# Mutating a minibinder against a MarR family regulator

The target is a DNA-binding transcriptional regulator of the MarR family from Actinokineospora.

Target sequence: MTTQSPVRAHDTTTTPVPTACGTDPDAGVNTAVVAAVVDLQVALRQFDEWYAAARDLHPIDLRAVIVVGCHHRTENRYPTPSLVAARLCLTTSSATSLIARLTATGLLQRVRDDRDRRLVRVELTDTGWALLADHHVRLGGFLPRGGLSGPFAEWLAAVTAGIRGDHRPDTLAPTGPTTGHDDTGPGAGR

Starting binder sequence: MSSDLTPEEQLRDLERIRAMVREIEALDTSEFTAEEAGAQLRVIFLFDRYVRIVGNGEIADESRDDTLRSIDAFYAVHEARLAAQ

A model of the two together, with the target as the first chain:
Amino acid sequence: MTTQSPVRAHDTTTTPVPTACGTDPDAGVNTAVVAAVVDLQVALRQFDEWYAAARDLHPIDLRAVIVVGCHHRTENRYPTPSLVAARLCLTTSSATSLIARLTATGLLQRVRDDRDRRLVRVELTDTGWALLADHHVRLGGFLPRGGLSGPFAEWLAAVTAGIRGDHRPDTLAPTGPTTGHDDTGPGAGR
Amino acid sequence: MSSDLTPEEQLRDLERIRAMVREIEALDTSEFTAEEAGAQLRVIFLFDRYVRIVGNGEIADESRDDTLRSIDAFYAVHEARLAAQ
Repeated sequence: MTTQSPVRAHDTTTTPVPTACGTDPDAGVNTAVVAAVVDLQVALRQFDEWYAAARDLHPIDLRAVIVVGCHHRTENRYPTPSLVAARLCLTTSSATSLIARLTATGLLQRVRDDRDRRLVRVELTDTGWALLADHHVRLGGFLPRGGLSGPFAEWLAAVTAGIRGDHRPDTLAPTGPTTGHDDTGPGAGR
Repeated sequence: MSSDLTPEEQLRDLERIRAMVREIEALDTSEFTAEEAGAQLRVIFLFDRYVRIVGNGEIADESRDDTLRSIDAFYAVHEARLAAQ
């Protein structure tokens, strides 16, 4: 059985050229899993829009609370404003304005870095943590009961780490121009 | 850098904290204050981080000790609820 490695080939001495979709039994499973993850992304966005609207919050304000609080789950330190901007896909000036607004409304606060006191980090206030906790409780109400939560949570964490570690522009750049498959030149056209 | 804990002590800490998390997760949250709700989530988040540090074999002394201390502090917010069970 170990002979069907995919590099993902069936023969141990030669790795065949990767097969076309439809002849690789794993290709259909991977596509279904990706489709399910994409569907979940859409559903989570809808939930966050509804959740924010019910509380008279802008969706970006909710997302900032989520980014700051969840960063603390995986990192030793609260995020910098620059990291918040990156995770929210905002310019630095937009993130600065957002953080200032959320500080004024009592969801975030700035703290000095204990190792470099010229650095500022962003943390949740108690009110911010309560909002994030309520959001987790409400979302958790949709989870099916079952014994797979631990391994599934680990699987999700691995996917998340992969996405965050591989967001370089080169990796996501388009493979070619949309104007024609026979053109050998880069699509410099507009 | 200092590995002040033996592997046996680390496992004992992990098992203790896992038990604390199970107790916290079992609480009825319907009447939680904001402080209790936030503290519950923080215990869960800090446990996830502690597991990652131990599971990777990394011994970040500052981070490990700070994480354990924080877990104990946020767990203690629920002492009255836990005693009432």

All structures here are models, and every effect on binding is a prediction that no experiment has tested.

## 1. F45E

With F45E, the modelled interface deteriorates sharply relative to the starting design, our first parent sequence. F45, on binder helix 2, lies against target G69, C70, R73, W129, L132 and H136. Glutamate replaces its broad nonpolar ring with a charge that is probably costly to bury, and no reliable complex is predicted.

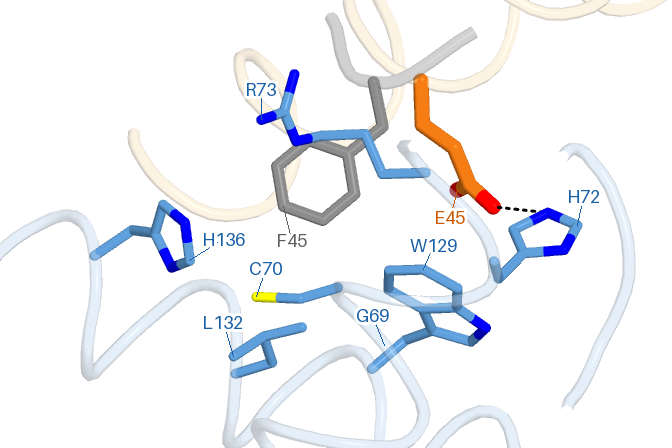
F45E beside target G69, C70, R73, W129, L132 and H136, with the old side chain gray, the new one orange and target residues blue. These views use one predicted model apiece and draw its polar contacts as dashes; some don't hold up in repeat predictions, and the text doesn't count them.

## 2. R42L, L46Y and S63L

Together, R42L, L46Y and S63L are computed to be strongly unfavorable. In the parent sequence, binder R42 forms a salt bridge with target D126 and rests on W129, binder L46 grazes target H72, and S63 on binder helix 3 hydrogen-bonds to target N76. Leucines cannot supply those polar interactions, but the mutant has no dependable placement, and no single mutation can be blamed.

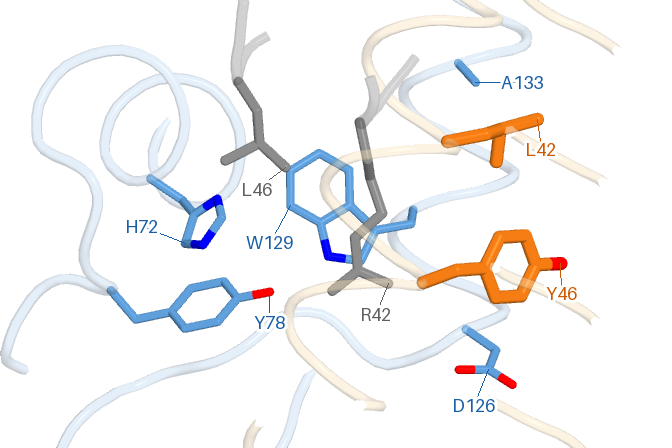
R42L and L46Y with target H72, Y78, D126, W129 and A133.

## 3. G38L, L46Q and I53T

Combining G38L, L46Q and I53T makes the modelled interface deteriorate greatly. All three original helix 2 residues touch the target only lightly: G38 at W129, A130 and A133, L46 at H72, and I53 at N76. Yet the mutant's position becomes uncertain. Light contact evidently does not guarantee freedom to mutate, although the individual effects are mixed together here.

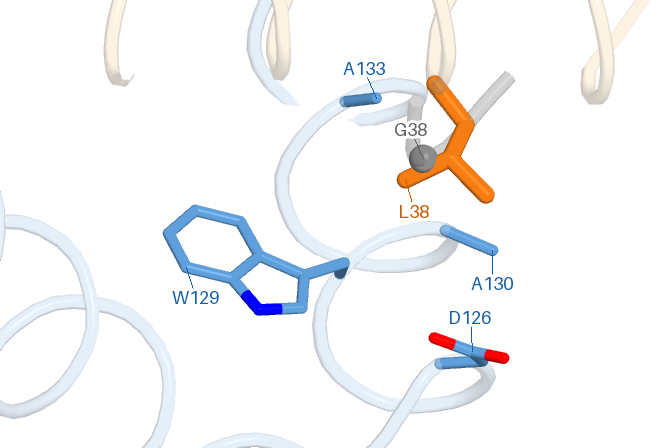
G38L with target D126, W129, A130 and A133.

## 4. L41Y

L41Y is computed to be highly unfavorable. Binder L41 fits against W129, L132, A133 and H136 along a target helix, while the tyrosine mutant yields no trustworthy complex. A larger, rigid ring with a polar tip may not fit the space that leucine fills. The starting design remains the parent sequence.

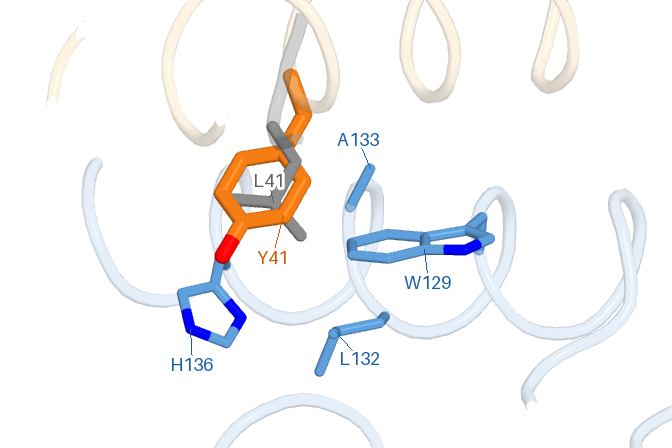
L41Y with target W129, L132, A133 and H136.

## 5. I53M

The modelled interface improves with I53M, and this mutant becomes the parent sequence. Where the binder's isoleucine only brushes N76 in a target loop, methionine packs against it, plausibly because its unbranched chain reaches farther. Binder R52 also gains a hydrogen bond to the backbone of target R73. In exchange, binder D48 stops packing against R73, and binder R49 loses its bond to the target's H72 backbone.

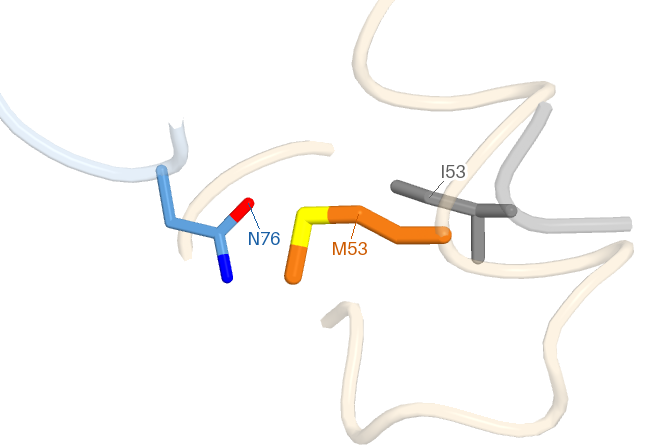
I53M with target N76.

## 6. A34Q

A34Q is computed to be unfavorable and is not kept. At the beginning of binder helix 2, alanine and glutamine alike make only glancing contact with target A130. The contacts do not explain the difference.

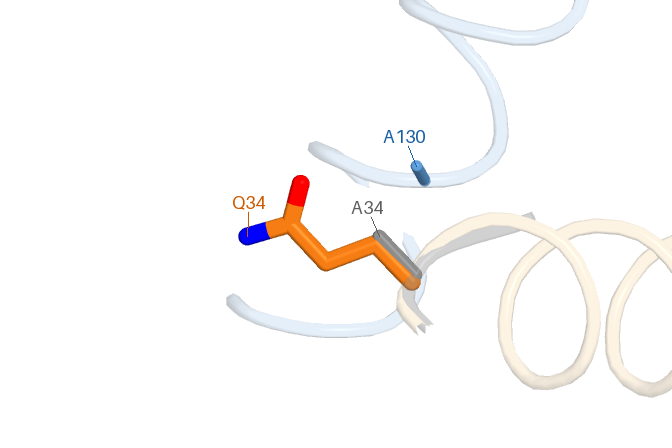
A34Q with target A130.

## 7. G38L

Tested alone, G38L makes the modelled interface deteriorate severely. Binder G38 sits by target W129, A130 and A133, and with leucine there no reliable arrangement emerges. Glycine probably lets the two helices approach more closely than a bulky side chain would allow. This mutation could by itself account for the outcome of mutant 3.

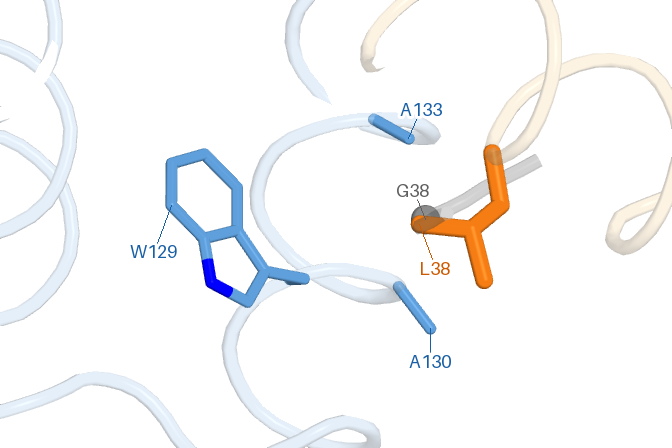
G38L with target W129, A130 and A133.

## 8. F45R

For F45R, the computed effect is strongly unfavorable. The binder loses the ring that covers target G69, C70, R73, W129 and H136, and can no longer be placed with confidence. Since glutamate has a similar effect, the site appears to need nonpolar bulk and to tolerate neither sign of charge.

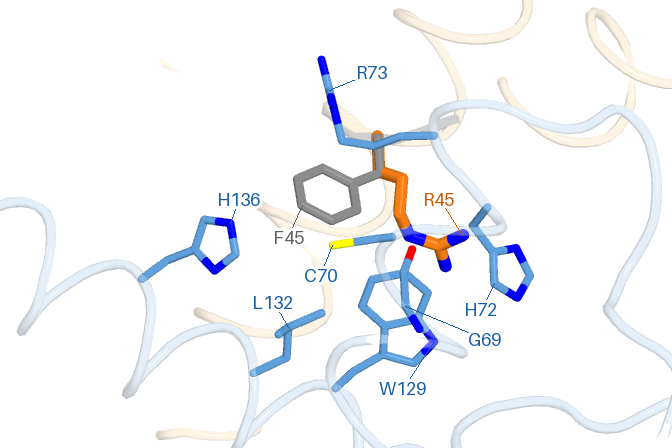
F45R laid onto the parent sequence's pose, with target G69, C70, H72, R73, W129, L132 and H136.

## 9. D48V

The modelled interface deteriorates markedly under D48V. On binder helix 2, D48 forms a salt bridge with target R73. Valine cannot pair with that charge and is also a rather poor helix former. Either could explain why the mutant has no dependable binding geometry.

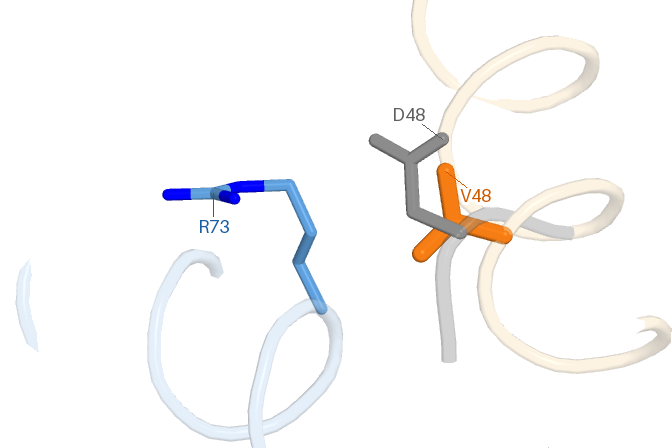
D48V with target R73.

## 10. A34T and M53Y

The pair A34T and M53Y is computed to be very unfavorable, so the I53M mutant remains the parent sequence. Binder A34 skims target A130 and binder M53 lies against target N76, whereas the double mutant gives no convincing complex. Tyrosine may be too rigid to substitute for methionine, but its effect cannot be separated from the threonine's.

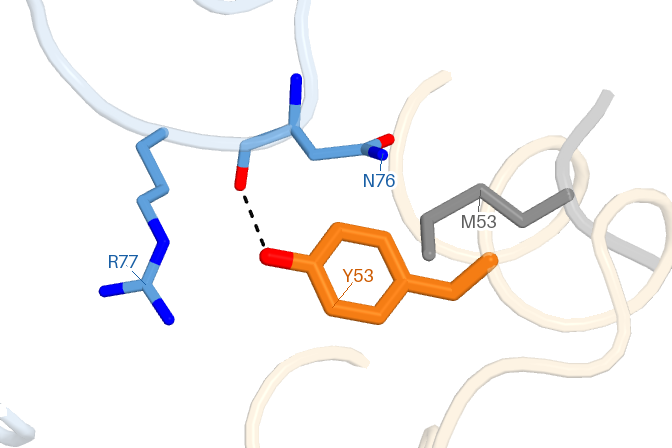
M53Y with target N76 and R77.

## 11. A34P

A34P is computed to be favorable and enters the parent sequence. Like alanine, the binder's proline makes only faint contact with target A130. Elsewhere, binder D48 packs against target R73 again, and binder R52 gains a hydrogen bond to target N76. Proline often suits the first turn of a helix, so it may steady helix 2 in a way glutamine does not.

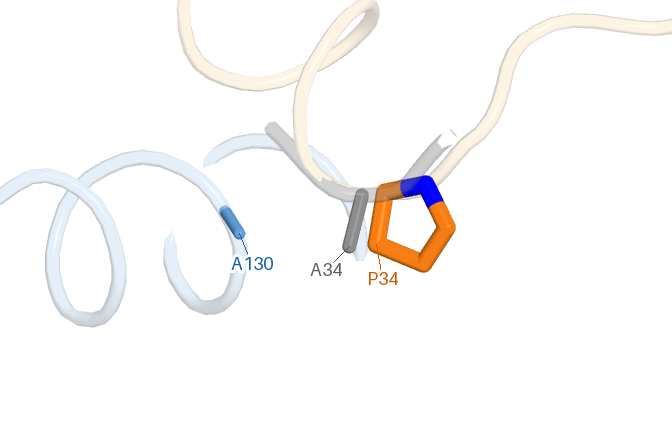
A34P with target A130.

## 12. L41D

L41D causes a large deterioration of the modelled interface. Binder L41 lies on the mostly nonpolar surface of target W129, L132, A133 and H136, and the aspartate mutant cannot be positioned reliably. Aspartate is short and charged, while tyrosine in mutant 4 is bulky. Together they suggest that both size and hydrophobicity matter here.

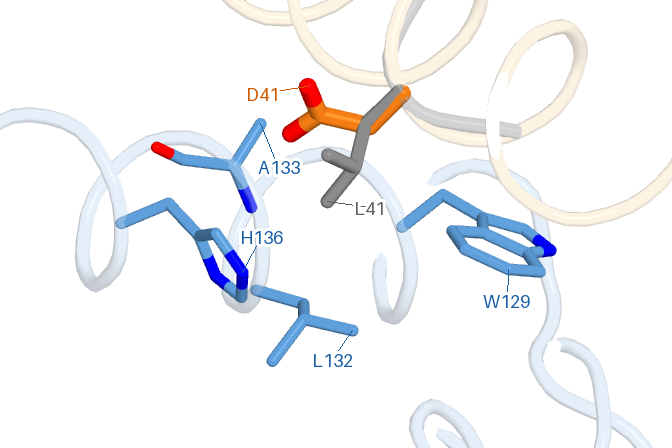
L41D laid onto the parent sequence's pose, with target W129, L132, A133 and H136.

## 13. L46Y and N56Q

With L46Y and N56Q, the modelled interface improves greatly, and both are carried forward. Binder L46 only grazes target H72, but Y46 packs against H72 and W129 and hydrogen-bonds to E123 on a target strand. Binder N56 has no persistent contact, while the longer Q56 hydrogen-bonds to target N76.

Binder R42 gains salt bridges to target E123 and D126, F45 gains contact with target C70, and E35 no longer crowds the like charge of target D126. Binder D48 loses its packing on target R73, and R52 its bond to the target's T74 backbone.

Tyrosine's ring and hydroxyl seem well matched to this partly aromatic, partly acidic site, but the credit belongs to the pair. L46Y also appears in mutant 2, where its companions or the different parent sequence may have masked a benefit.

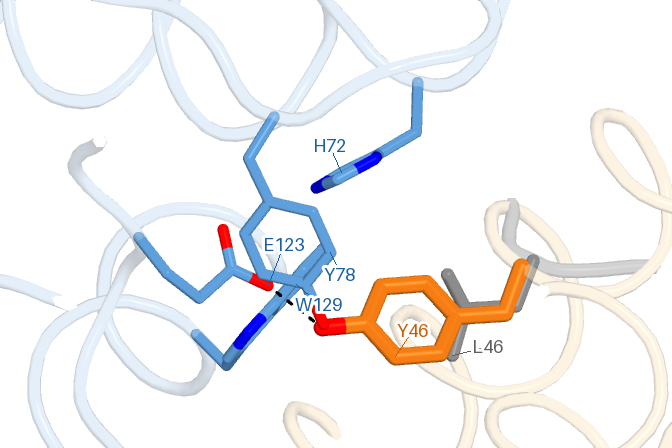
L46Y with target H72, Y78, E123 and W129.

## 14. R52I

R52I is computed to be unfavorable and is dropped. Binder R52 hydrogen-bonds to target N76 and to the backbone of H72, R73 and E75, while lying against T74 and E75. Isoleucine keeps only the T74 contact, as its side chain cannot donate hydrogen bonds. Binder R49 trades its bond to target H72 for backbone bonds to R73 and E75, and binder R42 and Y46 lose their polar links to target E123. Arginine's ability to engage several acceptors probably matters here.

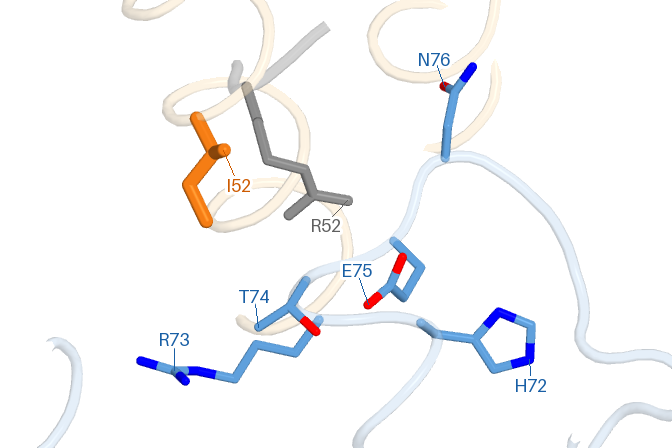
R52I with target H72, R73, T74, E75 and N76.

## 15. D66L

Under D66L the modelled interface deteriorates, leaving the parent sequence unchanged. D66 on binder helix 3 hydrogen-bonds to Y78 in the target loop, whereas leucine merely brushes N76 and Y78. Binder R49 gains packing on target R73, but R42 loses its salt bridge to target E123, and R52 its bonds to the target's H72 and E75 backbone. A polar partner for Y78 seems preferable.

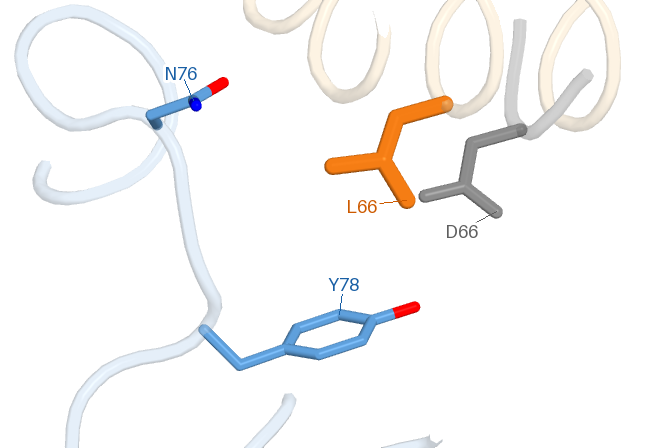
D66L with target N76 and Y78.

## 16. E35L, D66E and D72E

The combination of E35L, D66E and D72E is computed to be favorable, and all three are kept. Binder E35 only skims target A130, while L35 packs against target D126 without bringing a negative charge near it. Binder E66 preserves the hydrogen bond to target Y78 and adds packing, consistent with its longer chain. Binder position 72 has no lasting contact either way.

Binder R42 loses its salt bridge to target E123, and F45 its contact with target H136. Positions 35 and 66 offer plausible explanations for the net gain, but none of the three mutations is tested alone.

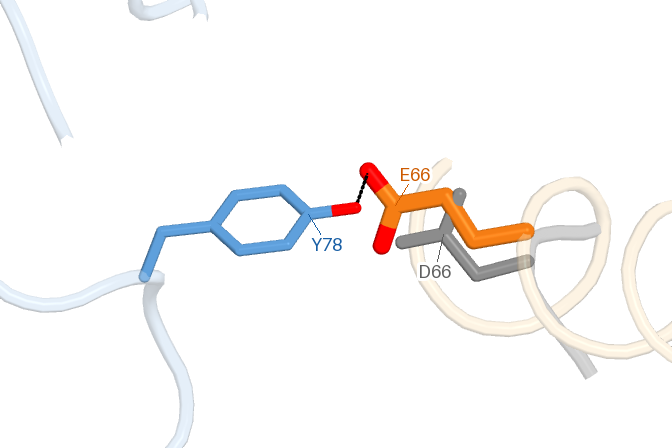
D66E with target Y78.

## What the target wants from a binder

Mutant 16 is the best design overall, and its confidently modelled interface is greatly improved over the start. It carries A34P, E35L, L46Y, I53M, N56Q, D66E and D72E.

Final binder sequence: MSSDLTPEEQLRDLERIRAMVREIEALDTSEFTPLEAGAQLRVIFYFDRYVRMVGQGEIADESRDETLRSIEAFYAVHEARLAAQ

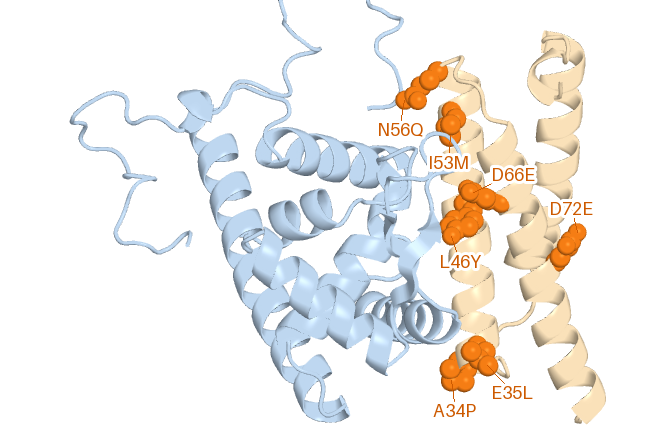
The final complex, with the target pale blue, the binder pale orange and side chains that differ from the start shown as orange spheres.

The predictions favor a nonpolar core on binder helix 2: leucine at 41 against target W129, L132, A133 and H136, and phenylalanine at 45 against target G69, C70, R73 and W129. Nearby, they favor glycine at 38, presumably for clearance, and proline at 34. Tyrosine at 46, supported only jointly with Q56, connects target H72, W129 and E123. Binder R42 rests on target W129 and L35 on target D126, though neither is tested alone.

Along target residues 72 to 78, the models mostly favor hydrogen-bonding side chains on the binder: arginine at 49 and 52, glutamine at 56, and an acid at 66 for target Y78. Binder E58 also bonds to target N76, and flexible methionine at 53 packs against it. Aspartate at 48 is preferred to valine, although its salt bridge is absent from the final model.

The predictions argue against charge at binder positions 41 and 45, added bulk at 38 and 41, glutamine at 34, and aliphatic replacements at 48, 52 and 66.